A binder to this site on a response regulatory domain-containing protein from Alphaproteobacteria had to cover greasy side chains without stranding the polar groups among them. Phenylalanines, leucines and a methionine lay beside histidines, acidic residues and accessible backbone, spread over helix, strand and loop. Burying nonpolar surface is generally favorable, but a polar group that gives up its water needs a new partner.

Target sequence: MQVLIVESSPEIGRLWQRHLERQGMSVSLVAGQDEALQKLQTTAPDLIVLDLVLGDGSAFAIADYANYRHPDTRVIFTTNSSFFSDGSIFQHVANACAFLPKEVDPEDLTAMVEHYGKAAS

Starting nanobody (VHH) sequence: DVQLVESGGGLVQAGGSLRLSCAASGFTIIDNQMYWGRQAPGKGREWVSGITPRDGFTAYAKSVKGRFTISRDNAKNTLYLQMNNLKPEDTALYYCARQPPGDVLNIYWGQGTQVTVSS

Here is the predicted structure of the unmutated complex.
Amino acid sequence: MQVLIVESSPEIGRLWQRHLERQGMSVSLVAGQDEALQKLQTTAPDLIVLDLVLGDGSAFAIADYANYRHPDTRVIFTTNSSFFSDGSIFQHVANACAFLPKEVDPEDLTAMVEHYGKAAS
Amino acid sequence: DVQLVESGGGLVQAGGSLRLSCAASGFTIIDNQMYWGRQAPGKGREWVSGITPRDGFTAYAKSVKGRFTISRDNAKNTLYLQMNNLKPEDTALYYCARQPPGDVLNIYWGQGTQVTVSS
């Protein structure tokens, strides 16, 4: 299973990468939109773990590109818990399969990635 | 119309248990990502647990994993949170929340039910 992690925090990204790799997944870790799009030009991951709030770029641009280029790739969005305040802006993302805050137990993230990544393959 | 009505809160001693319910109307809970969140006095809203549409895959905040269990009864259109081994730091207003499929930015919250854990 191939997983792309797009996460601006290197500490969080490496933590998730280690958990996923321990389960035998092939994991690439990038920090922003430009790196993510470059990776998606050459690789079709089974699943993307995608930080909703990127320092550089737009998570929605990445998800749209992945949907266009790799229609079987699934996306799990992550965000910090402050984004659970009332939002009124609808943003439809057809390839999103789950939404998790970064406070999620990494073992639960790993199990969810395995579950939805299998569906993609 | 869409409604989320939480119930089952109350006063409980540390080490005790409570079961929260969230009765949903205007949509079907099996087709939505559903959450429990909480807000302690003077703090921001915190995610507690979630369950995915259809497949029912569950996830928990590290602070509650092993003590809390999210579940749903799709026939009753009701979401549950079983809370065991409660601690004073679990004291908060607990909210049920809905996120429709593909809607990344919009989360629809209920009014909340108060849980108070005394030492």

All structures and outcomes described here are computed predictions, plausible but not verified by experiment. Residues are numbered sequentially along each chain, not by an antibody scheme.

At the start, the binder's CDR2 loop lay against the target helix bearing Met112, His115 and Tyr116. CDR1 hydrogen-bonded to the target strand at Phe99, and CDR3 reached the target loop around Val93. The framework added aromatic packing and salt bridges.

## Round 1: positions 52 and 53

The change p.Thr52Phe/p.Pro53Asp gave a better predicted binder and was carried forward. In CDR2, Thr52 had touched target Met112 and hydrogen-bonded to Tyr116. Phe52 covered both target Leu100 and Met112, while Asp53 took over the bond to Tyr116, which proline had only grazed. Elsewhere, binder Gln33 and Lys62 gained bonds to target backbone, and Tyr35 lost one. The pair plausibly buried more nonpolar surface while keeping the tyrosine partnered, though the two contributions were not separated.

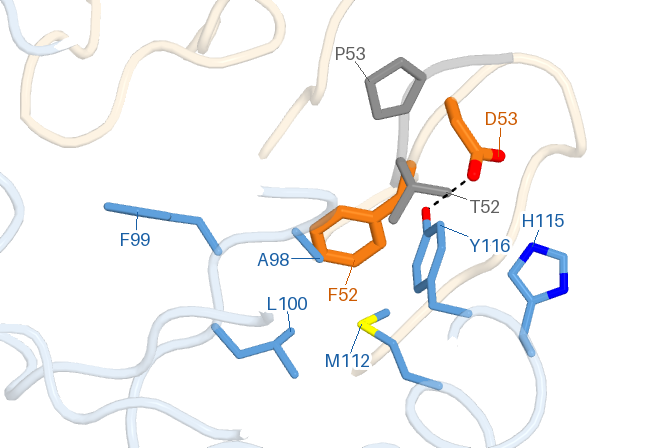
The change p.Thr52Phe/p.Pro53Asp, with old side chains in gray, new ones in orange, and target residues including Leu100, Met112 and Tyr116 in blue. In every panel, a dashed line is a polar contact in that particular model; the text counts only contacts that most of the models share.

## Round 2: positions 35 and 104

Predicted binding stayed about level with p.Tyr35Trp/p.Val104Trp, which was not kept. In CDR1, Trp35 rested on target Phe84, where tyrosine had only brushed Phe99. In CDR3, Val104 had nestled among target Leu52, Phe60, Phe77 and their neighbors, whereas the bulkier tryptophan lay against Phe90 and Phe99. Backbone bonds to target Gln91 and Val93 disappeared, so gains and losses may have cancelled.

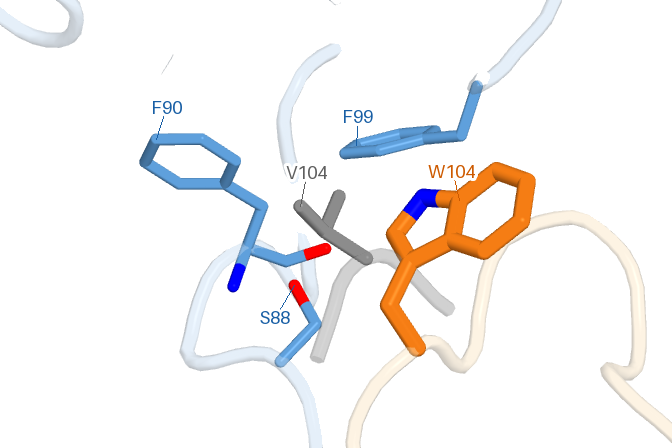
The change p.Val104Trp near target Ser88, Phe90 and Phe99, with the old binder laid onto the new pose.

## Round 3: positions 57 and 102

A better predicted binder came from p.Phe57Ile/p.Gly102Ser, and it became the best design so far. Ile57 in CDR2 kept the ring's contacts with target Met112 and His115 but not Ala111. In CDR3, residue 102 exchanged a backbone bond with target Val93 for one with His92. These contacts did not clearly explain the gain, and neither change could be credited alone.

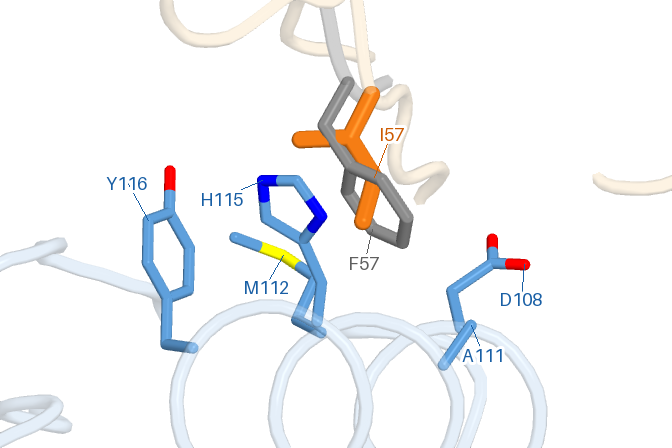
The change p.Phe57Ile beside target Ala111, Met112 and His115.

## Round 4: position 53

On its own, p.Asp53Trp made a far poorer predicted binder. Binder Asp53 had been hydrogen-bonding to target His115 and Tyr116. Tryptophan bonded to the backbone of target Cys97 instead, and binder Asp55 picked up His115. An indole can donate a hydrogen bond but cannot stand in for a carboxylate as an acceptor, so the lost link to Tyr116 was a likely cost, perhaps compounded by bulk.

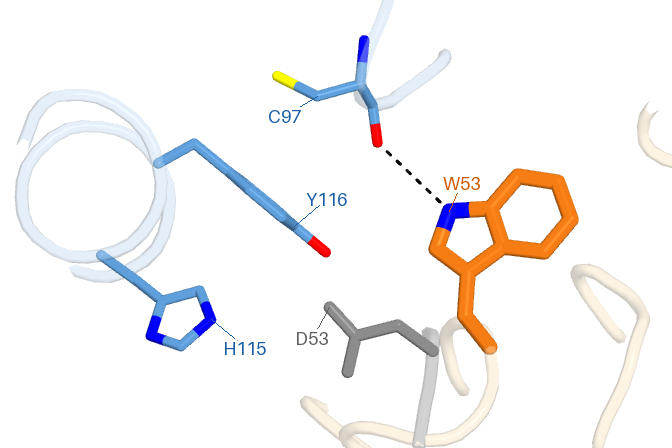
The change p.Asp53Trp with target Cys97, His115 and Tyr116.

## Round 5: positions 53 and 58

With p.Asp53Met/p.Thr58Ser, the design was a much poorer predicted binder. Binder Met53 found no lasting partner in place of target His115 and Tyr116, while residue 58 only skimmed target Asp108 in either form. Binder Asp55 again bonded to His115 without rescuing the design. The loss of aspartate seemed the likelier cause.

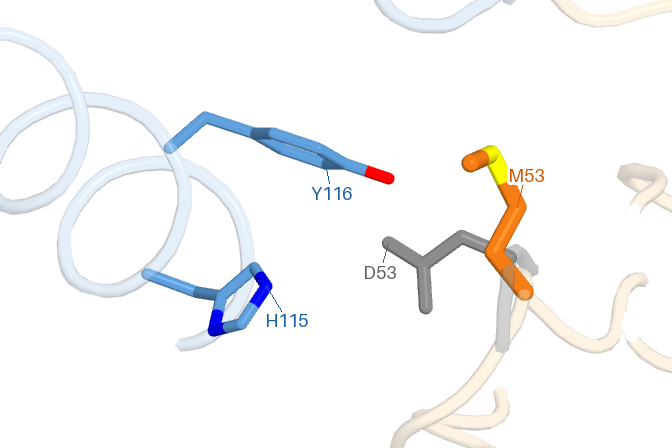
The change p.Asp53Met near target His115 and Tyr116.

## Round 6: positions 52 and 103

The pair p.Phe52Leu/p.Asp103Asn yielded a poorer predicted binder. Binder Leu52 retained target Met112 but no longer reached Ala98 or Leu100. In CDR3, Asn103 bonded to target His92 and Val93 through its backbone, replacing aspartate's side-chain bond to His92, and binder Ser102 lost its own bond to His92. Reduced packing at 52 was a reasonable suspect, although CDR3 had also changed.

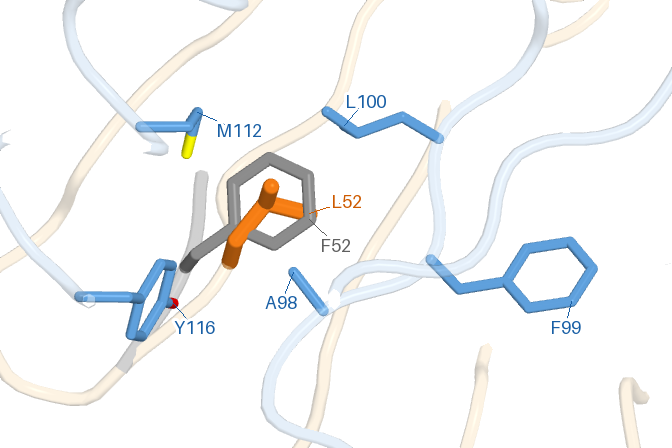
The change p.Phe52Leu facing target Ala98, Leu100 and Met112.

## Round 7: position 52

A far poorer predicted binder resulted from p.Phe52Val. Like leucine, binder Val52 touched target Met112 and missed Ala98 and Leu100, but here no second change clouded the comparison. Being hydrophobic was evidently insufficient. The side chain appeared to need the length and breadth to span the target's helix and strand.

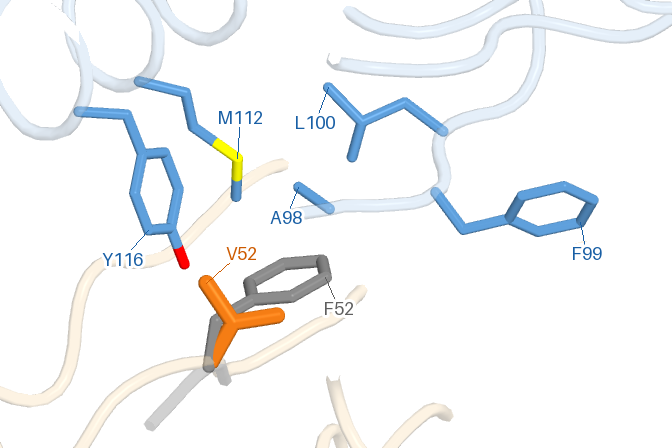
The change p.Phe52Val with target Ala98, Leu100 and Met112.

## Round 8: positions 57 and 103

The design carrying p.Ile57Leu/p.Asp103Asn was neither a better nor a poorer predicted binder, and was set aside. Binder Leu57 met target Met112 and His115 just as its isomer had, suggesting that branching mattered little here. Binder Asn103 traded a side-chain bond to target His92 for packing along His92 to Ala94 and a backbone bond to Val93. Binder Ser102 lost its bond to His92.

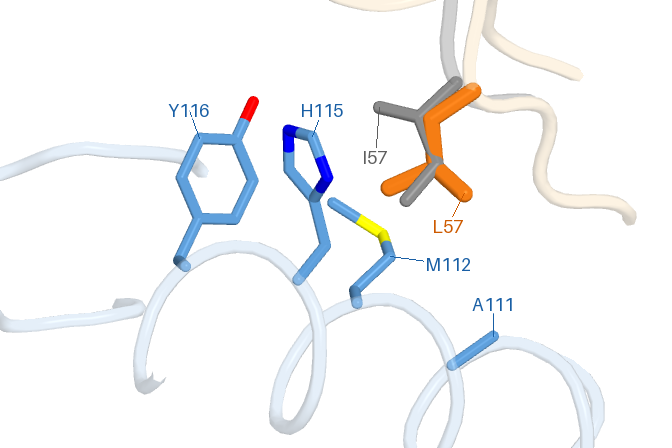
The change p.Ile57Leu beside target Ala111, Met112, His115 and Tyr116.

## Round 9: positions 52 and 107

Introducing p.Phe52Arg/p.Ile107Pro produced a far poorer predicted binder. Binder Phe52 had covered target Ala98, Leu100 and Met112, and Ile107 in CDR3 had touched target Phe84. The variant could not be placed reliably, so its contacts were unknown. A charge on a nonpolar patch or a proline constraining the loop could each have been responsible.

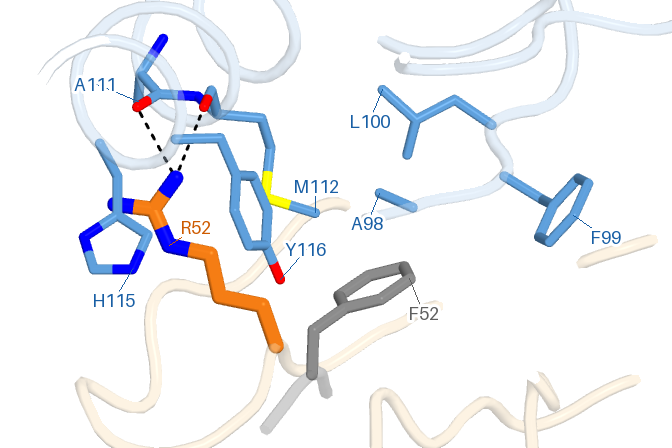
The change p.Phe52Arg with target residues including Ala98, Leu100 and Met112.

## Round 10: positions 53 and 106

The changes p.Asp53Ser/p.Asn106Tyr left a poorer predicted binder. Binder Ser53 made only glancing contact with target His115 and Tyr116, where aspartate had bonded to both. In CDR3, Tyr106 grazed target Ile89 from a position that had lacked a steady partner. Serine, though polar, was probably too short to replace the carboxylate, and tyrosine offered little in return.

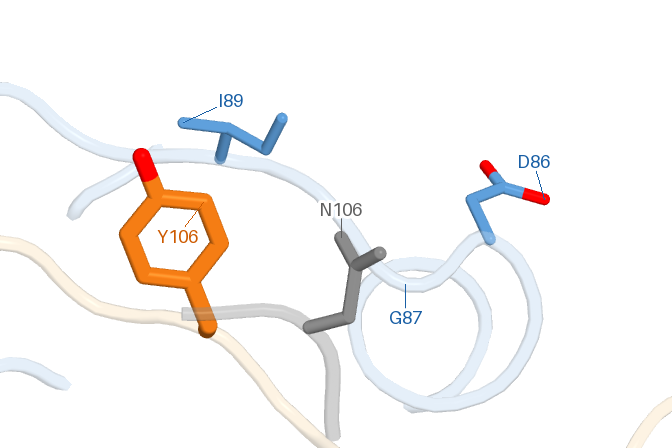
The change p.Asn106Tyr near target Asp86, Gly87 and Ile89.

## Round 11: position 35

An essentially equivalent predicted binder emerged from p.Tyr35Asp, and tyrosine was retained. Binder Asp35 gave up most of the ring's contact with target Phe84, while binder Gln33 moved its bond from the backbone of target Cys97 to that of Phe99. Tolerance of so different a side chain suggested that position 35 carried little of the interface.

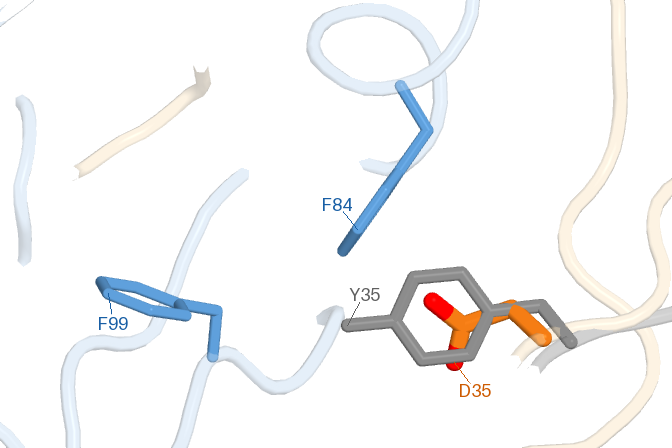
The change p.Tyr35Asp beside target Phe84 and Phe99.

## Round 12: position 33

The single change p.Gln33His gave a better predicted binder and was adopted. In CDR1, histidine bonded to the backbone of target Cys97, as glutamine had. The differences lay elsewhere: binder Asp55 replaced Asp53 as the partner of target His115, binder Ile57 reached target Ala111, and binder Ser102 lost its bond to target His92. A less flexible side chain may have held the Cys97 bond at lower cost, but the contacts did not settle the reason.

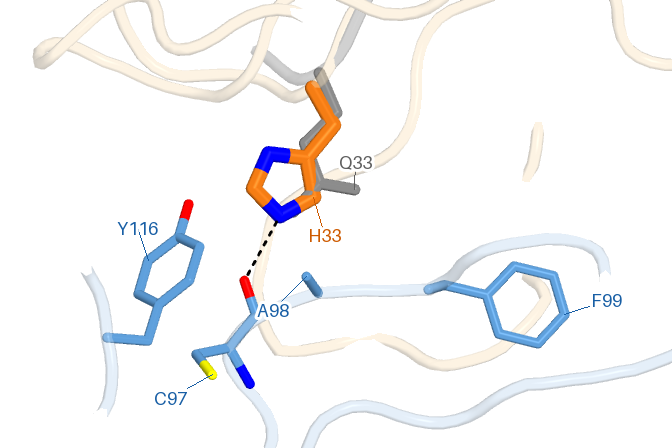
The change p.Gln33His with target Cys97, Ala98, Phe99 and Tyr116.

## Round 13: position 103

Made alone, p.Asp103Asn left predicted binding about the same and was not kept. Binder Asn103 lay against target His92 and bonded to it through the backbone, where aspartate had used its side chain. Nearby, binder Ser102 lost a bond to target Val93, and binder Val104 lost contact with target Leu52. The negative charge at 103 appeared dispensable.

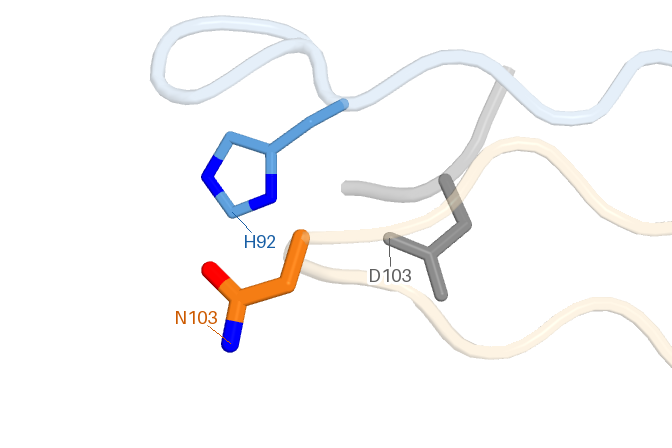
The change p.Asp103Asn beside target His92, with the old binder laid onto the new pose.

## Round 14: leucine at position 107

The change p.Ile107Leu gave a comparable predicted binder, so the best design so far stood. Binder Leu107 settled against target Phe84, which isoleucine by now only brushed. That closer nonpolar contact brought no evident benefit.

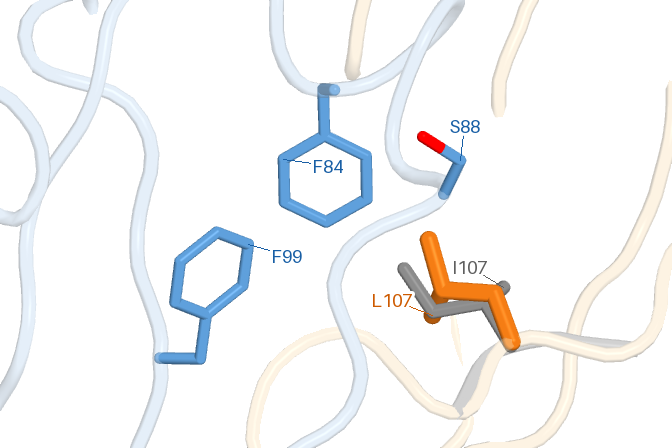
The change p.Ile107Leu near target Phe84, Ser88 and Phe99.

## Round 15: asparagine at position 107

Predicted binding was little altered by p.Ile107Asn, and isoleucine stayed. Binder Asn107 exchanged a faint contact with target Phe84 for a bond from its backbone to target Ser88. Other CDR3 residues gained packing but lost bonds to target His92 and Val93, and binder Phe52 slipped from target Ala98. Position 107 seemed to accept polar and nonpolar side chains alike.

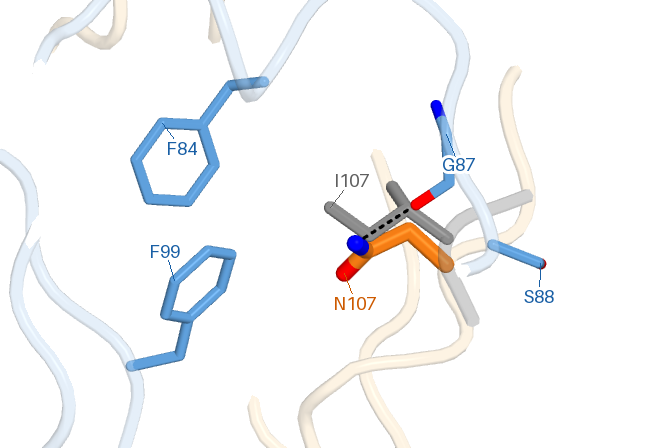
The change p.Ile107Asn with target Phe84, Gly87, Ser88 and Phe99.

## Round 16: positions 52 and 59

A poorer predicted binder followed from p.Phe52Tyr/p.Ala59Gly. Binder Tyr52 preserved the packing on target Ala98, Leu100 and Met112 and added a bond to the backbone of Phe99. Further along CDR2, Gly59 lost most of alanine's contact with target Asp108. Burying a hydroxyl may have cost more than its bond repaid, or glycine may have loosened the fit; this round could not distinguish them.

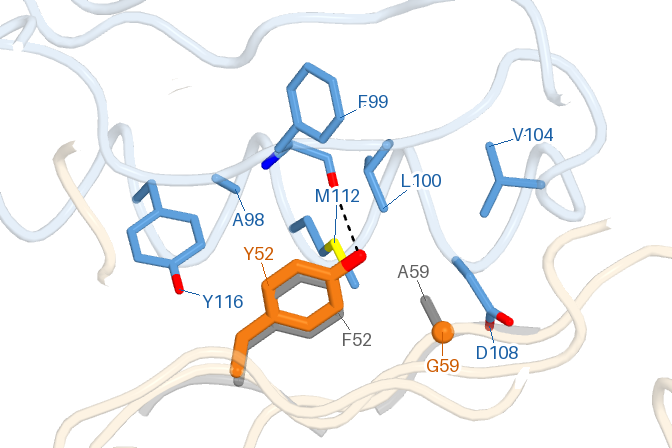
The change p.Phe52Tyr/p.Ala59Gly among target Phe99, Leu100, Asp108 and Met112.

## Round 17: positions 57 and 106

Together, p.Ile57Gly/p.Asn106Asp made a much poorer predicted binder. Binder Ile57 had covered target Ala111, Met112 and His115, whereas glycine scarcely reached Met112. Binder Asp106 lost asparagine's contact with target Phe90, and the bond from binder Asp53 to target Tyr116 also vanished. Removing the side chain at 57 probably unsettled CDR2 on the helix, though the new charge may have contributed.

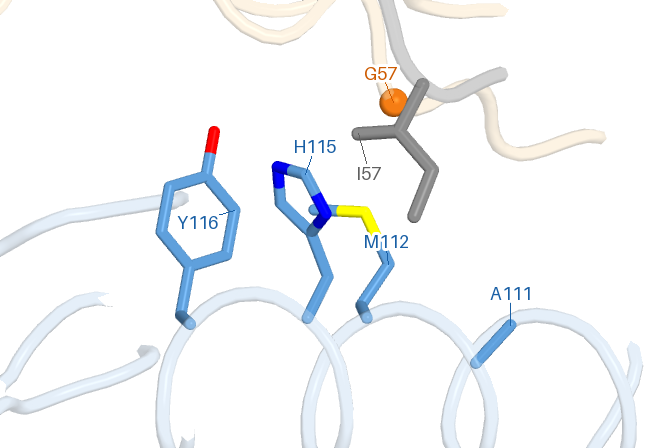
The change p.Ile57Gly facing target Ala111, Met112, His115 and Tyr116.

## Round 18: positions 103 and 105

With p.Asp103Trp/p.Leu105Gly, the design became a better predicted binder, and both changes were kept. Binder Trp103 replaced a hydrogen bond to target His92 with packing across Phe90, Gln91 and His92. Binder Leu105 had rested on target Leu52, Ile89 and Phe99, whereas glycine made only fleeting contacts. The broad indole may have outweighed that loss, or glycine may have helped CDR3 adapt to the target loop. Neither change was tested alone.

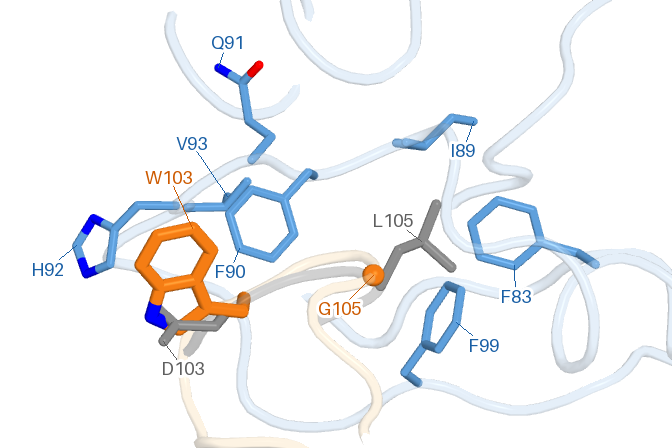
The change p.Asp103Trp/p.Leu105Gly with target Ile89, Phe90, Gln91, His92 and Phe99.

## Round 19: positions 52 and 102

The combination p.Phe52Ile/p.Ser102Val was a far poorer predicted binder. Binder Phe52 had bridged target Ala98, Leu100 and Met112, and binder Ser102 had bonded to the backbone of target Val93 and Ala96. No dependable arrangement of the new complex emerged. Loss of the ring or of the serine hydroxyl was a plausible cause, but there were no reliable contacts to check.

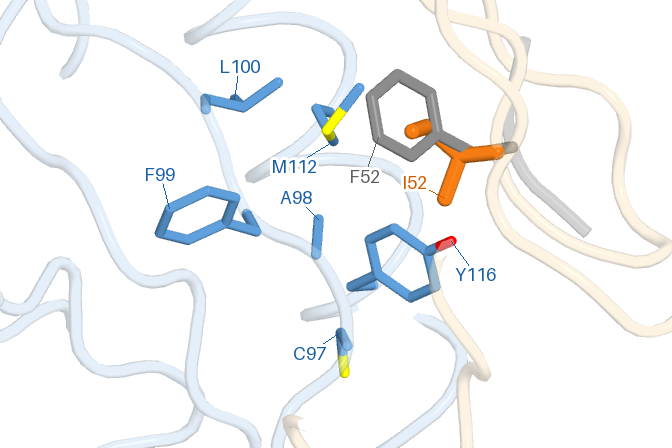
The change p.Phe52Ile with target residues including Ala98, Leu100 and Met112.

## The resulting design

The best design overall came from round 18. It carried p.Gln33His/p.Thr52Phe/p.Pro53Asp/p.Phe57Ile/p.Gly102Ser/p.Asp103Trp/p.Leu105Gly and was a far better predicted binder than the start, with a confidently modelled interface.

Final sequence: DVQLVESGGGLVQAGGSLRLSCAASGFTIIDNHMYWGRQAPGKGREWVSGIFDRDGITAYAKSVKGRFTISRDNAKNTLYLQMNNLKPEDTALYYCARQPPSWVGNIYWGQGTQVTVSS

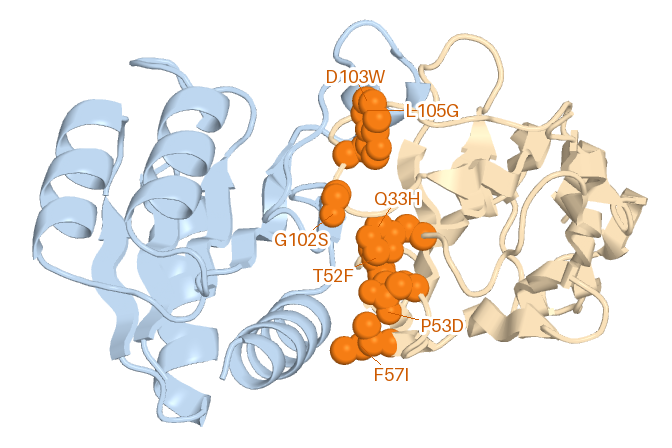
The whole final complex, with the target in pale blue, the binder in pale orange, and side chains that differ from the start as orange spheres.

## What this target wants from a binder

The predictions most clearly favored a CDR2 that combined nonpolar coverage with a well-placed acceptor. That meant phenylalanine at 52 to span target Ala98, Leu100 and Met112, aspartate at 53 to partner target Tyr116, and isoleucine or leucine at 57 against the helix. In CDR1, they favored histidine at 33 facing the backbone of target Cys97.

In CDR3, the favored design had Ser102 bonding to target backbone and Trp103 lying along the target loop, accompanied by Gly105, although each arrived as part of a pair. Binder Val104 sat among the target's phenylalanines. Framework Trp47 and Trp109 covered target Phe84, and binder Lys65 paired with target Asp105 and Asp108, but these framework residues were never varied. Binder positions 35 and 107 were comparatively permissive.

The predictions disfavored smaller aliphatic side chains at binder position 52 and every tested replacement of Asp53. On the weaker evidence of paired changes, they also argued against arginine or tyrosine at 52, glycine at 57 or 59, valine at 102 and proline at 107.